Fitting a minibinder to an Actinomycetota DUF427 protein

The site on this DUF427 domain-containing protein from Actinomycetota posed a problem of mixed chemistry. Aromatic rings and prolines lay among small hydroxyl side chains and a few charges, spread over both strands and loops. A binder had to cover the nonpolar surfaces without leaving the polar groups between them cut off from water and short of partners.

The target sequence was: MSSGHTVTIAPADAHVEVRLGDVVLADSRRALRLDETGLPPRYYVPKDDVRMDLLEPTTFHTTCPFKGQASYWSVEVAGTRHDGLAWAYETPIDGATDIAGHLSFYPDRAEVRVDGDAI

The starting minibinder, 79 residues long, was: SKRERLREIAEIIKNSNDADEIKRYAREFVRLAKEFGYMGPDSIFDEALGLPEKEAAATMKKNLDVFKERAEFVLEKLQ

The predicted pose of the binder on its target:
């Protein structure tokens, strides 16, 4: 029986930029906005708009009952390693399939801006 | 052990009807559940724990069934 939990996904219609200091990790106008019960909006950036060349995949995985298995990436910037600051659902379950191929970033571990406003 | 502690806390949360009780155990629950990989990024627990105390309790009360469902999921993974 469902607890009334919902996940909705739609184009964000916004400019999403993710930075660590002077390094831009993501810059996109094609991000998806995910709204989930009890959570603020989260932004999922298509991999083509993410500096995947700077990100190092990890072997750490977690499972969300509503979105599936999450994979994580780390980055090293200016000699400092930022472990697991980004995640993706590579094979999202039904109800979340649109976020396949997209990454989201922890707004307390990187500077995430949506139309210039830090989130 | 951490596994037995996680099971104990998840049982408490699953069976609770008291948002203040859930809040009391939430930080330890999140830490352990994530360590075992049984809680994904950006969960409703993470959001509630990032709010001022009054708002955290209100969020938990408003979404009590969701918090309990996440605890039940963790218990299923621990089996």

Nothing was measured in a lab, so every structure and every effect described here is a computed prediction. A script chose the swaps, and each candidate was built on the best design up to that point, called the parent sequence. The starting design had no reliable placement on the target.

It seemed from the prediction that Val66Tyr, in the binder's fourth helix, left affinity for the target lower. The swap replaced a small branched side chain with a large phenol. Neither version settled into a definite position, so no contacts could explain the decline, and the starting design remained the parent sequence.

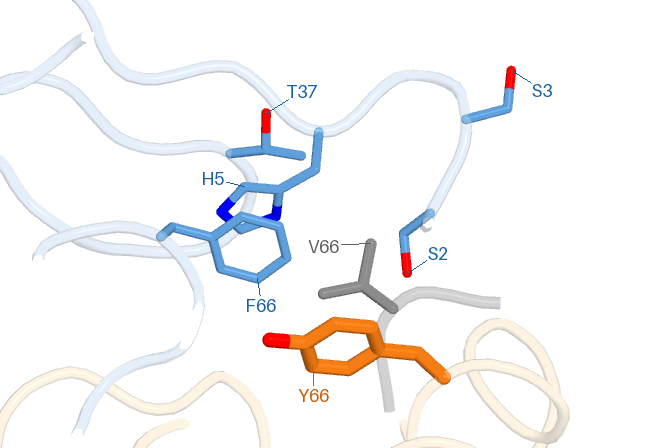
Val66Tyr is shown with the old side chain in gray, the new one in orange, and target Ser2, Ser3, His5, Thr37 and Phe66 in blue. These views use one predicted model apiece and draw its polar contacts as dashes; the description keeps to bonds found in a majority of the models.

The next candidate modeled was Asn63Tyr, in the same helix, and it appeared to enhance binding. With asparagine there had been no dependable arrangement to inspect, whereas the tyrosine lay against target Thr37 and Gly38. Glycine leaves its backbone exposed, and a flat ring probably covered that stretch of loop better than a short amide could. Asn63Tyr was carried forward into the parent sequence.

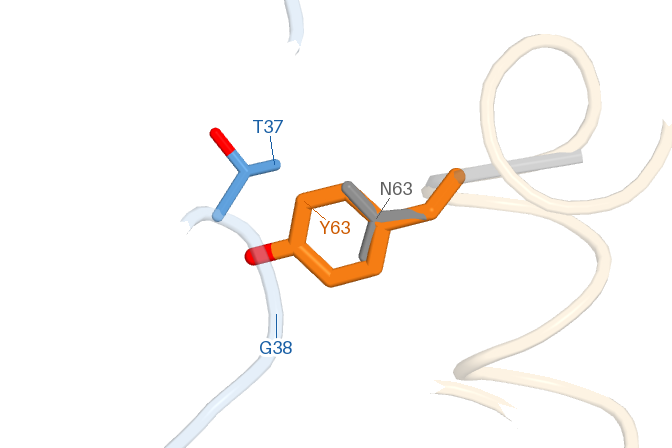
Asn63Tyr is shown beside target Thr37 and Gly38.

The binder with Val66Ala, Glu69Pro and Phe73Leu was predicted to fall far short of the parent sequence. In the parent's fourth helix, Val66 grazed the target, Glu69 hydrogen-bonded to target Ser3 and leaned on target Phe66, and Phe73 rested on target Thr63 and Pro65. The candidate could not be placed reliably. Proline may have distorted the helix while the smaller side chains gave up packing, but these effects were not separated.

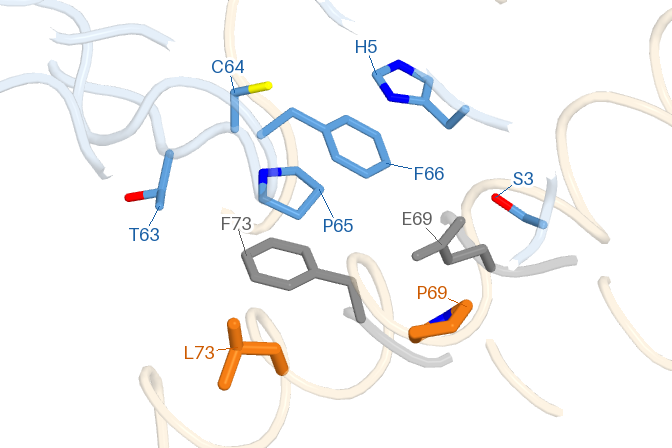
Glu69Pro and Phe73Leu are laid onto the parent's pose, near target Ser3, Thr63, Pro65 and Phe66.

Pro41Trp, Val66Ala and Glu69Tyr together seemed to leave predicted affinity much lower. Pro41, in a binder loop, had nestled among target Ala70, Tyr72, Trp87, Tyr89 and Tyr106, and after the swaps no clear binding mode remained. Proline's compact ring sits well against aromatic faces, so tryptophan may have overfilled this pocket, although the two helix swaps could also have been responsible.

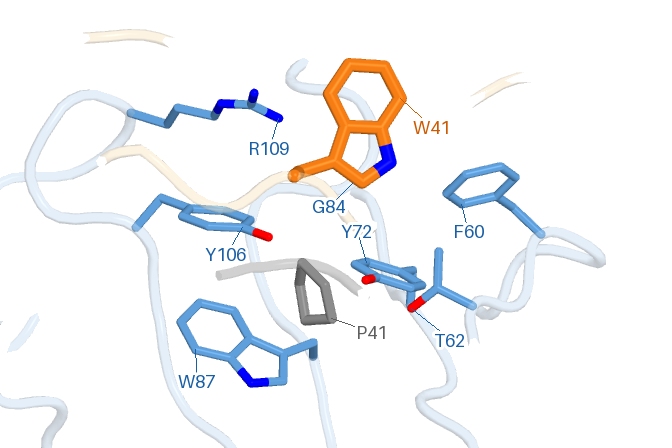
Pro41Trp is shown with target residues including Phe60, Tyr72, Trp87 and Tyr106.

Glu69Leu was modeled alone, and it appeared to impair binding. The glutamate had touched target Ser3 and Phe66, but the leucine version had no settled position. Leucine offers nonpolar surface yet cannot accept a hydrogen bond from serine, which suggested that the polar end of binder Glu69 mattered. The glutamate was kept.

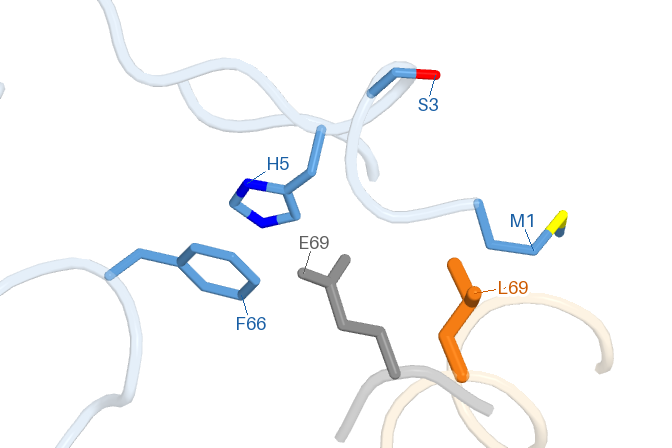
Glu69Leu is shown with target Met1, Ser3, His5 and Phe66.

The binder with Leu51Met roughly matched the parent sequence in predicted affinity. Neither side chain at this loop position made a lasting contact with the target, so exchanging one nonpolar residue for another of similar size presumably changed little. The swap was not adopted from this candidate.

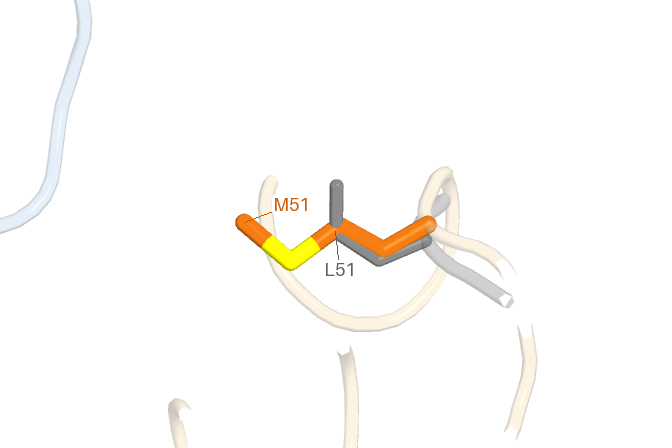
Leu51Met is shown with no target residue near enough to draw.

Computed affinity seemed far lower with Pro41Ile, Arg70Trp and Phe73Val. Binder Pro41 had occupied the aromatic pocket, while Arg70 and Phe73 in the fourth helix had between them covered target Thr63, Pro65 and Phe66. No trustworthy complex emerged afterward. All the new residues were hydrophobic, which hinted that nonpolar character could not substitute for a matching shape.

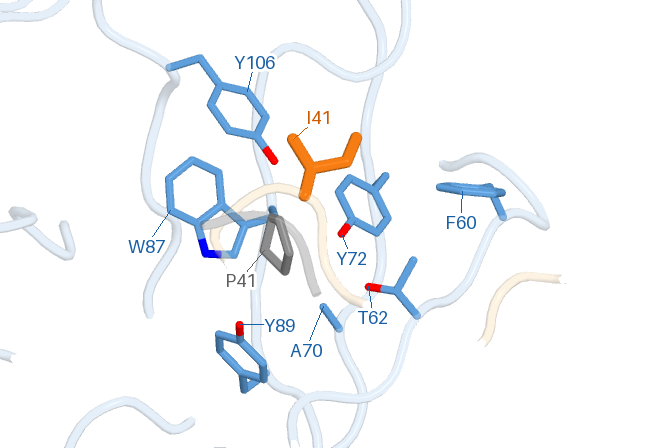
Pro41Ile is shown among target Ala70, Tyr72, Trp87, Tyr89 and Tyr106.

Modeling Gly37Met, Asp65Ser and Glu69Thr pointed to severely impaired binding. In the parent, loop residue Gly37 made a backbone-to-backbone hydrogen bond with target Thr63, and helix residues Asp65 and Glu69 both met target Ser3. The candidate lost its defined placement. Methionine may have disfavored a backbone shape open to glycine, or the shorter helix side chains may have failed to reach the target.

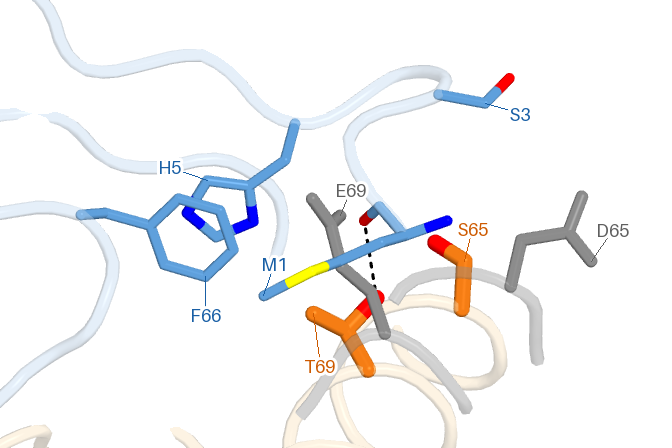
Glu69Thr and Asp65Ser are shown with target Met1, Ser3, His5 and Phe66.

The binder with Pro41His, Glu69Gln and Arg70Ala was expected to underperform the parent sequence by a wide margin. It put a larger, polar ring at the position facing the aromatic pocket, removed the charge beside target Ser3, and cut back the side chain that had lain on target Pro65 and Phe66. With its position on the target uncertain, the loss could not be assigned to any one swap.

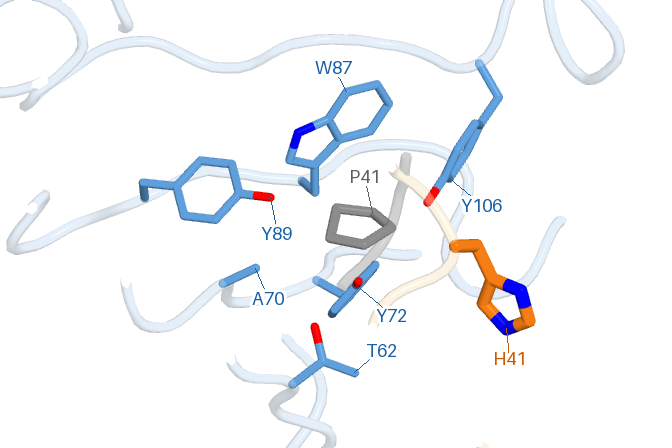
Pro41His is shown with target Thr62, Ala70, Tyr72, Trp87, Tyr89 and Tyr106.

Asp42Gly by itself seemed to leave predicted affinity far lower. This binder loop aspartate had formed a salt bridge with target Arg42 and rested against target Trp87, and without it the binder found no firm seat. Glycine could supply neither interaction, and it may also have loosened the loop that carried binder Pro41.

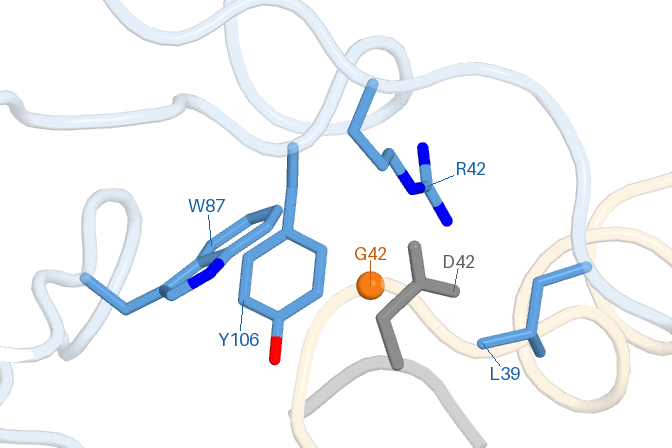
Asp42Gly is shown near target Leu39, Arg42, Trp87 and Tyr106.

What was modeled next was Leu51Met with Thr59Phe and Arg70Val, and it appeared to enhance binding greatly. In the fourth helix, Thr59 had made no persistent contact, but Phe59 reached target Gly38, adding another ring to the loop already covered by binder Tyr63. Binder Arg70 had touched target Pro65 and Phe66, whereas Val70 met only the phenylalanine. Binder Val66 now also pressed on that ring, while binder Ile44 eased away from target Gly38.

The gain plausibly came from better cover of the glycine, a snug pair of valines against the target's ring, or both. Met51 still had no steady contact and had been neutral alone, so it probably contributed little. All three swaps entered the parent sequence.

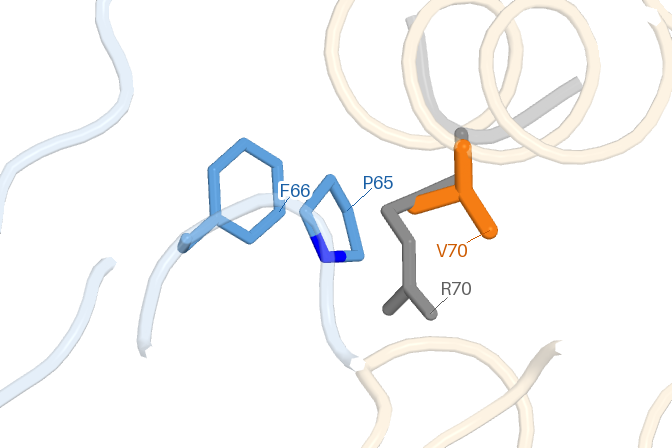
Arg70Val is shown beside target Pro65 and Phe66.

The binder with Phe59Tyr, Tyr63Phe and Asp65Leu was predicted to trail this new parent sequence badly. The swaps moved a hydroxyl from one ring to the other over target Thr37 and Gly38, and replaced the carboxylate beside target Ser3 with a hydrocarbon. No dependable arrangement survived. The rings may not have been interchangeable, or leucine may have suited the serine poorly.

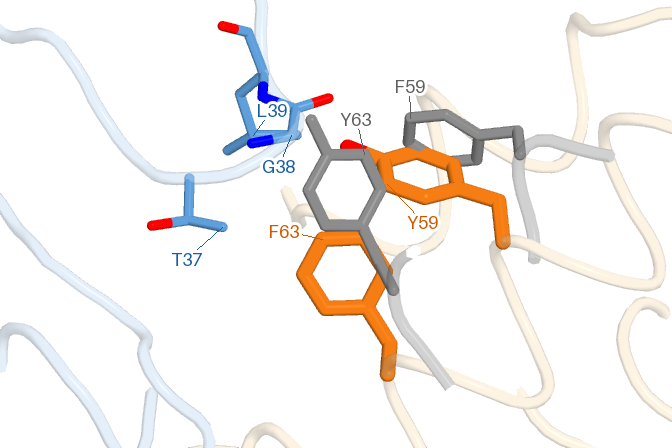
Tyr63Phe and Phe59Tyr are laid onto the parent's pose, beside target Thr37, Gly38 and Leu39.

It seemed that Ile44Val, Val66His and Glu72Phe left computed affinity much lower. Binder position 44, in the third helix, skimmed target Thr37, Gly38 and Leu39 before and after, and binder position 72 had no stable contact either way. Binder His66 still met target His5 but lost the valine's contact with target Phe66. Elsewhere, binder Pro41 slipped off target Tyr106, and binder Asp65 and Glu69 lost their packing against target Ser3. The bulkier, more polar histidine may have shifted the helix, though it was not tested alone.

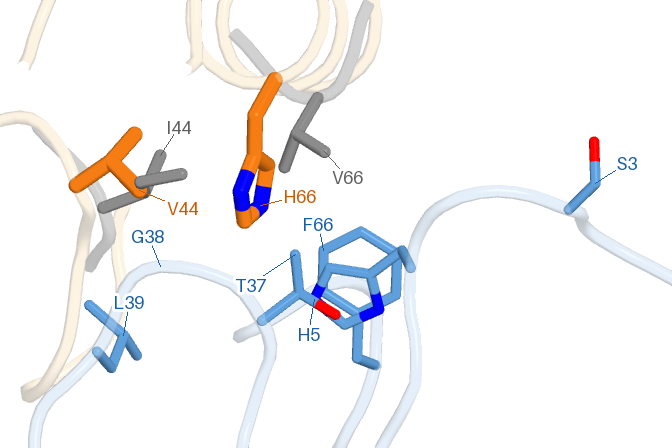
Val66His and Ile44Val are shown with target Ser3, His5, Thr37, Gly38, Leu39 and Phe66.

The single swap Ser43Gln, when modeled, appeared to impair binding sharply. This binder loop serine had only brushed target Leu39, yet the glutamine version could not be positioned with any certainty. So slight a contact did not explain the result, although the loop may have needed a small residue to hold its shape.

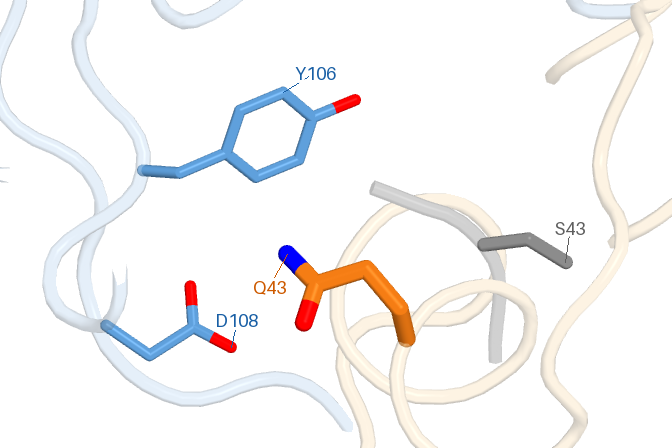
Ser43Gln is laid onto the parent's pose, with target Tyr106 and Asp108.

The binder with Tyr38Ser, Gly40Leu and Ser43Arg fell far below the parent sequence in predicted affinity. All three original loop residues had made only glancing contacts: Tyr38 with target Thr63, Gly40 with target Thr62 through Cys64 and Tyr72, and Ser43 with target Leu39. The candidate had no well-defined binding mode. Leucine and arginine may have crowded a closely fitting loop, a reading consistent with Ser43Gln.

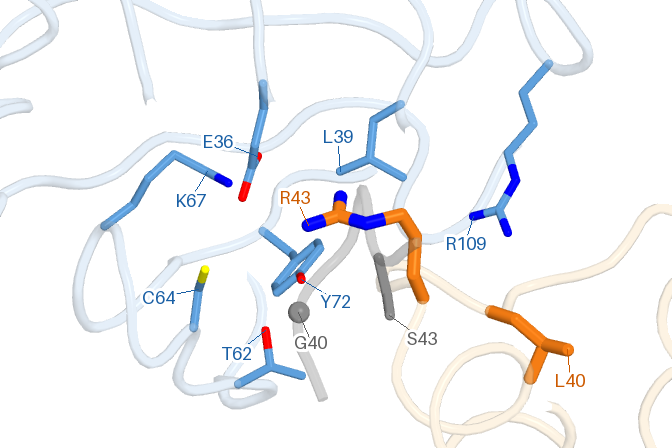
Ser43Arg and Gly40Leu are shown with target residues including Leu39, Thr62, Cys64 and Tyr72.

Pro41Glu, Phe59Tyr and Glu69Gln seemed to lower modeled affinity greatly. Binder Glu41 formed a salt bridge with target Arg109 but kept only target Tyr106 of the proline's pocket partners. Binder Tyr59 stayed on target Gly38 and added a hydrogen bond to its backbone. Binder Gln69 lost the hydrogen bond to target Ser3 and merely grazed that residue and target Phe66, while binder Asp65 and Val70 also lost their packing. The new polar bonds apparently could not repay what was given up in the pocket and along the helix.

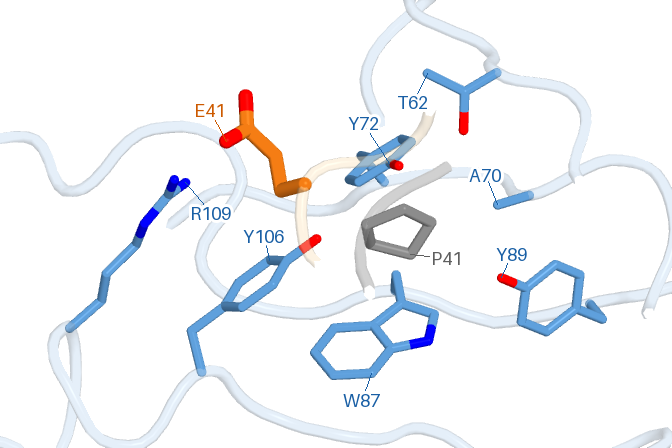
Pro41Glu is shown with target residues including Tyr72, Trp87, Tyr106 and Arg109.

Pro41Glu, Asp42Arg and Glu72Phe were modeled together and appeared to weaken binding severely. In the parent, Pro41 filled the pocket, Glu72 had no regular partner, and Asp42 now only lightly touched its neighbors, among them target Arg42 and Lys67. The candidate had no convincing placement. A charge in the aromatic pocket and an arginine near two positive target residues were both plausible causes.

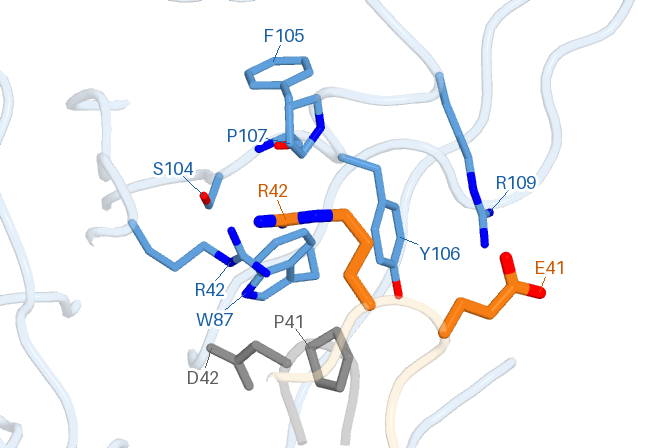
Pro41Glu and Asp42Arg are laid onto the parent's pose, near target Arg42, Trp87, Tyr106 and Arg109.

The best design overall carried Leu51Met, Thr59Phe, Asn63Tyr and Arg70Val. It was predicted to bind far better than the start, and its interface was modeled with confidence.

Its sequence was: SKRERLREIAEIIKNSNDADEIKRYAREFVRLAKEFGYMGPDSIFDEALGMPEKEAAAFMKKYLDVFKEVAEFVLEKLQ

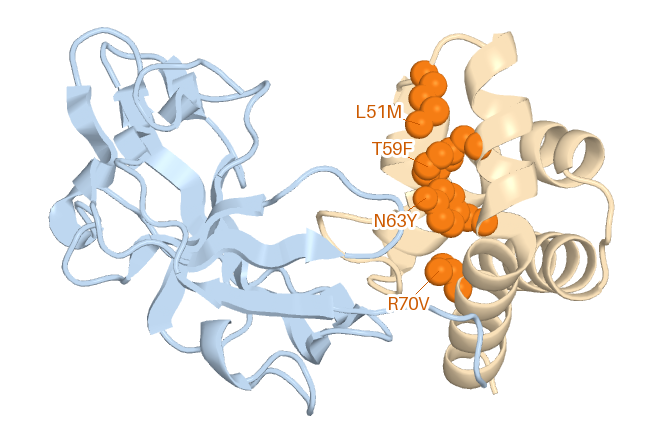
The whole complex is shown with the target in pale blue, the binder in pale orange, and side chains that differ from the start as orange spheres.

Taken together, the predictions favored a binder that held this target mainly with a loop and the fourth helix, helped by third-helix Glu47 against target Leu39 and Pro40. Along the fourth helix they favored aromatic rings at 59 and 63 over the target's Gly38 loop, small nonpolar side chains at 66 and 70 against target Phe66, and Phe73 across target Thr63, Cys64 and Pro65. They also favored Asp65 and a hydrogen-bonding Glu69 beside target Ser3. Of the gains, only that from binder Tyr63 was traced to a single swap.

In the binder loop, the predictions favored Gly37 bonded to the backbone of target Thr63, a compact Pro41 in the aromatic pocket, an aspartate at 42 and small residues at 40 and 43. They disfavored removing the carboxylate at 42 or 69 and lengthening the side chain at 43, each of which lowered predicted affinity on its own. Bulky or charged replacements at 41 and large rings at 66 also looked best avoided, although Pro41 was only ever changed alongside other residues.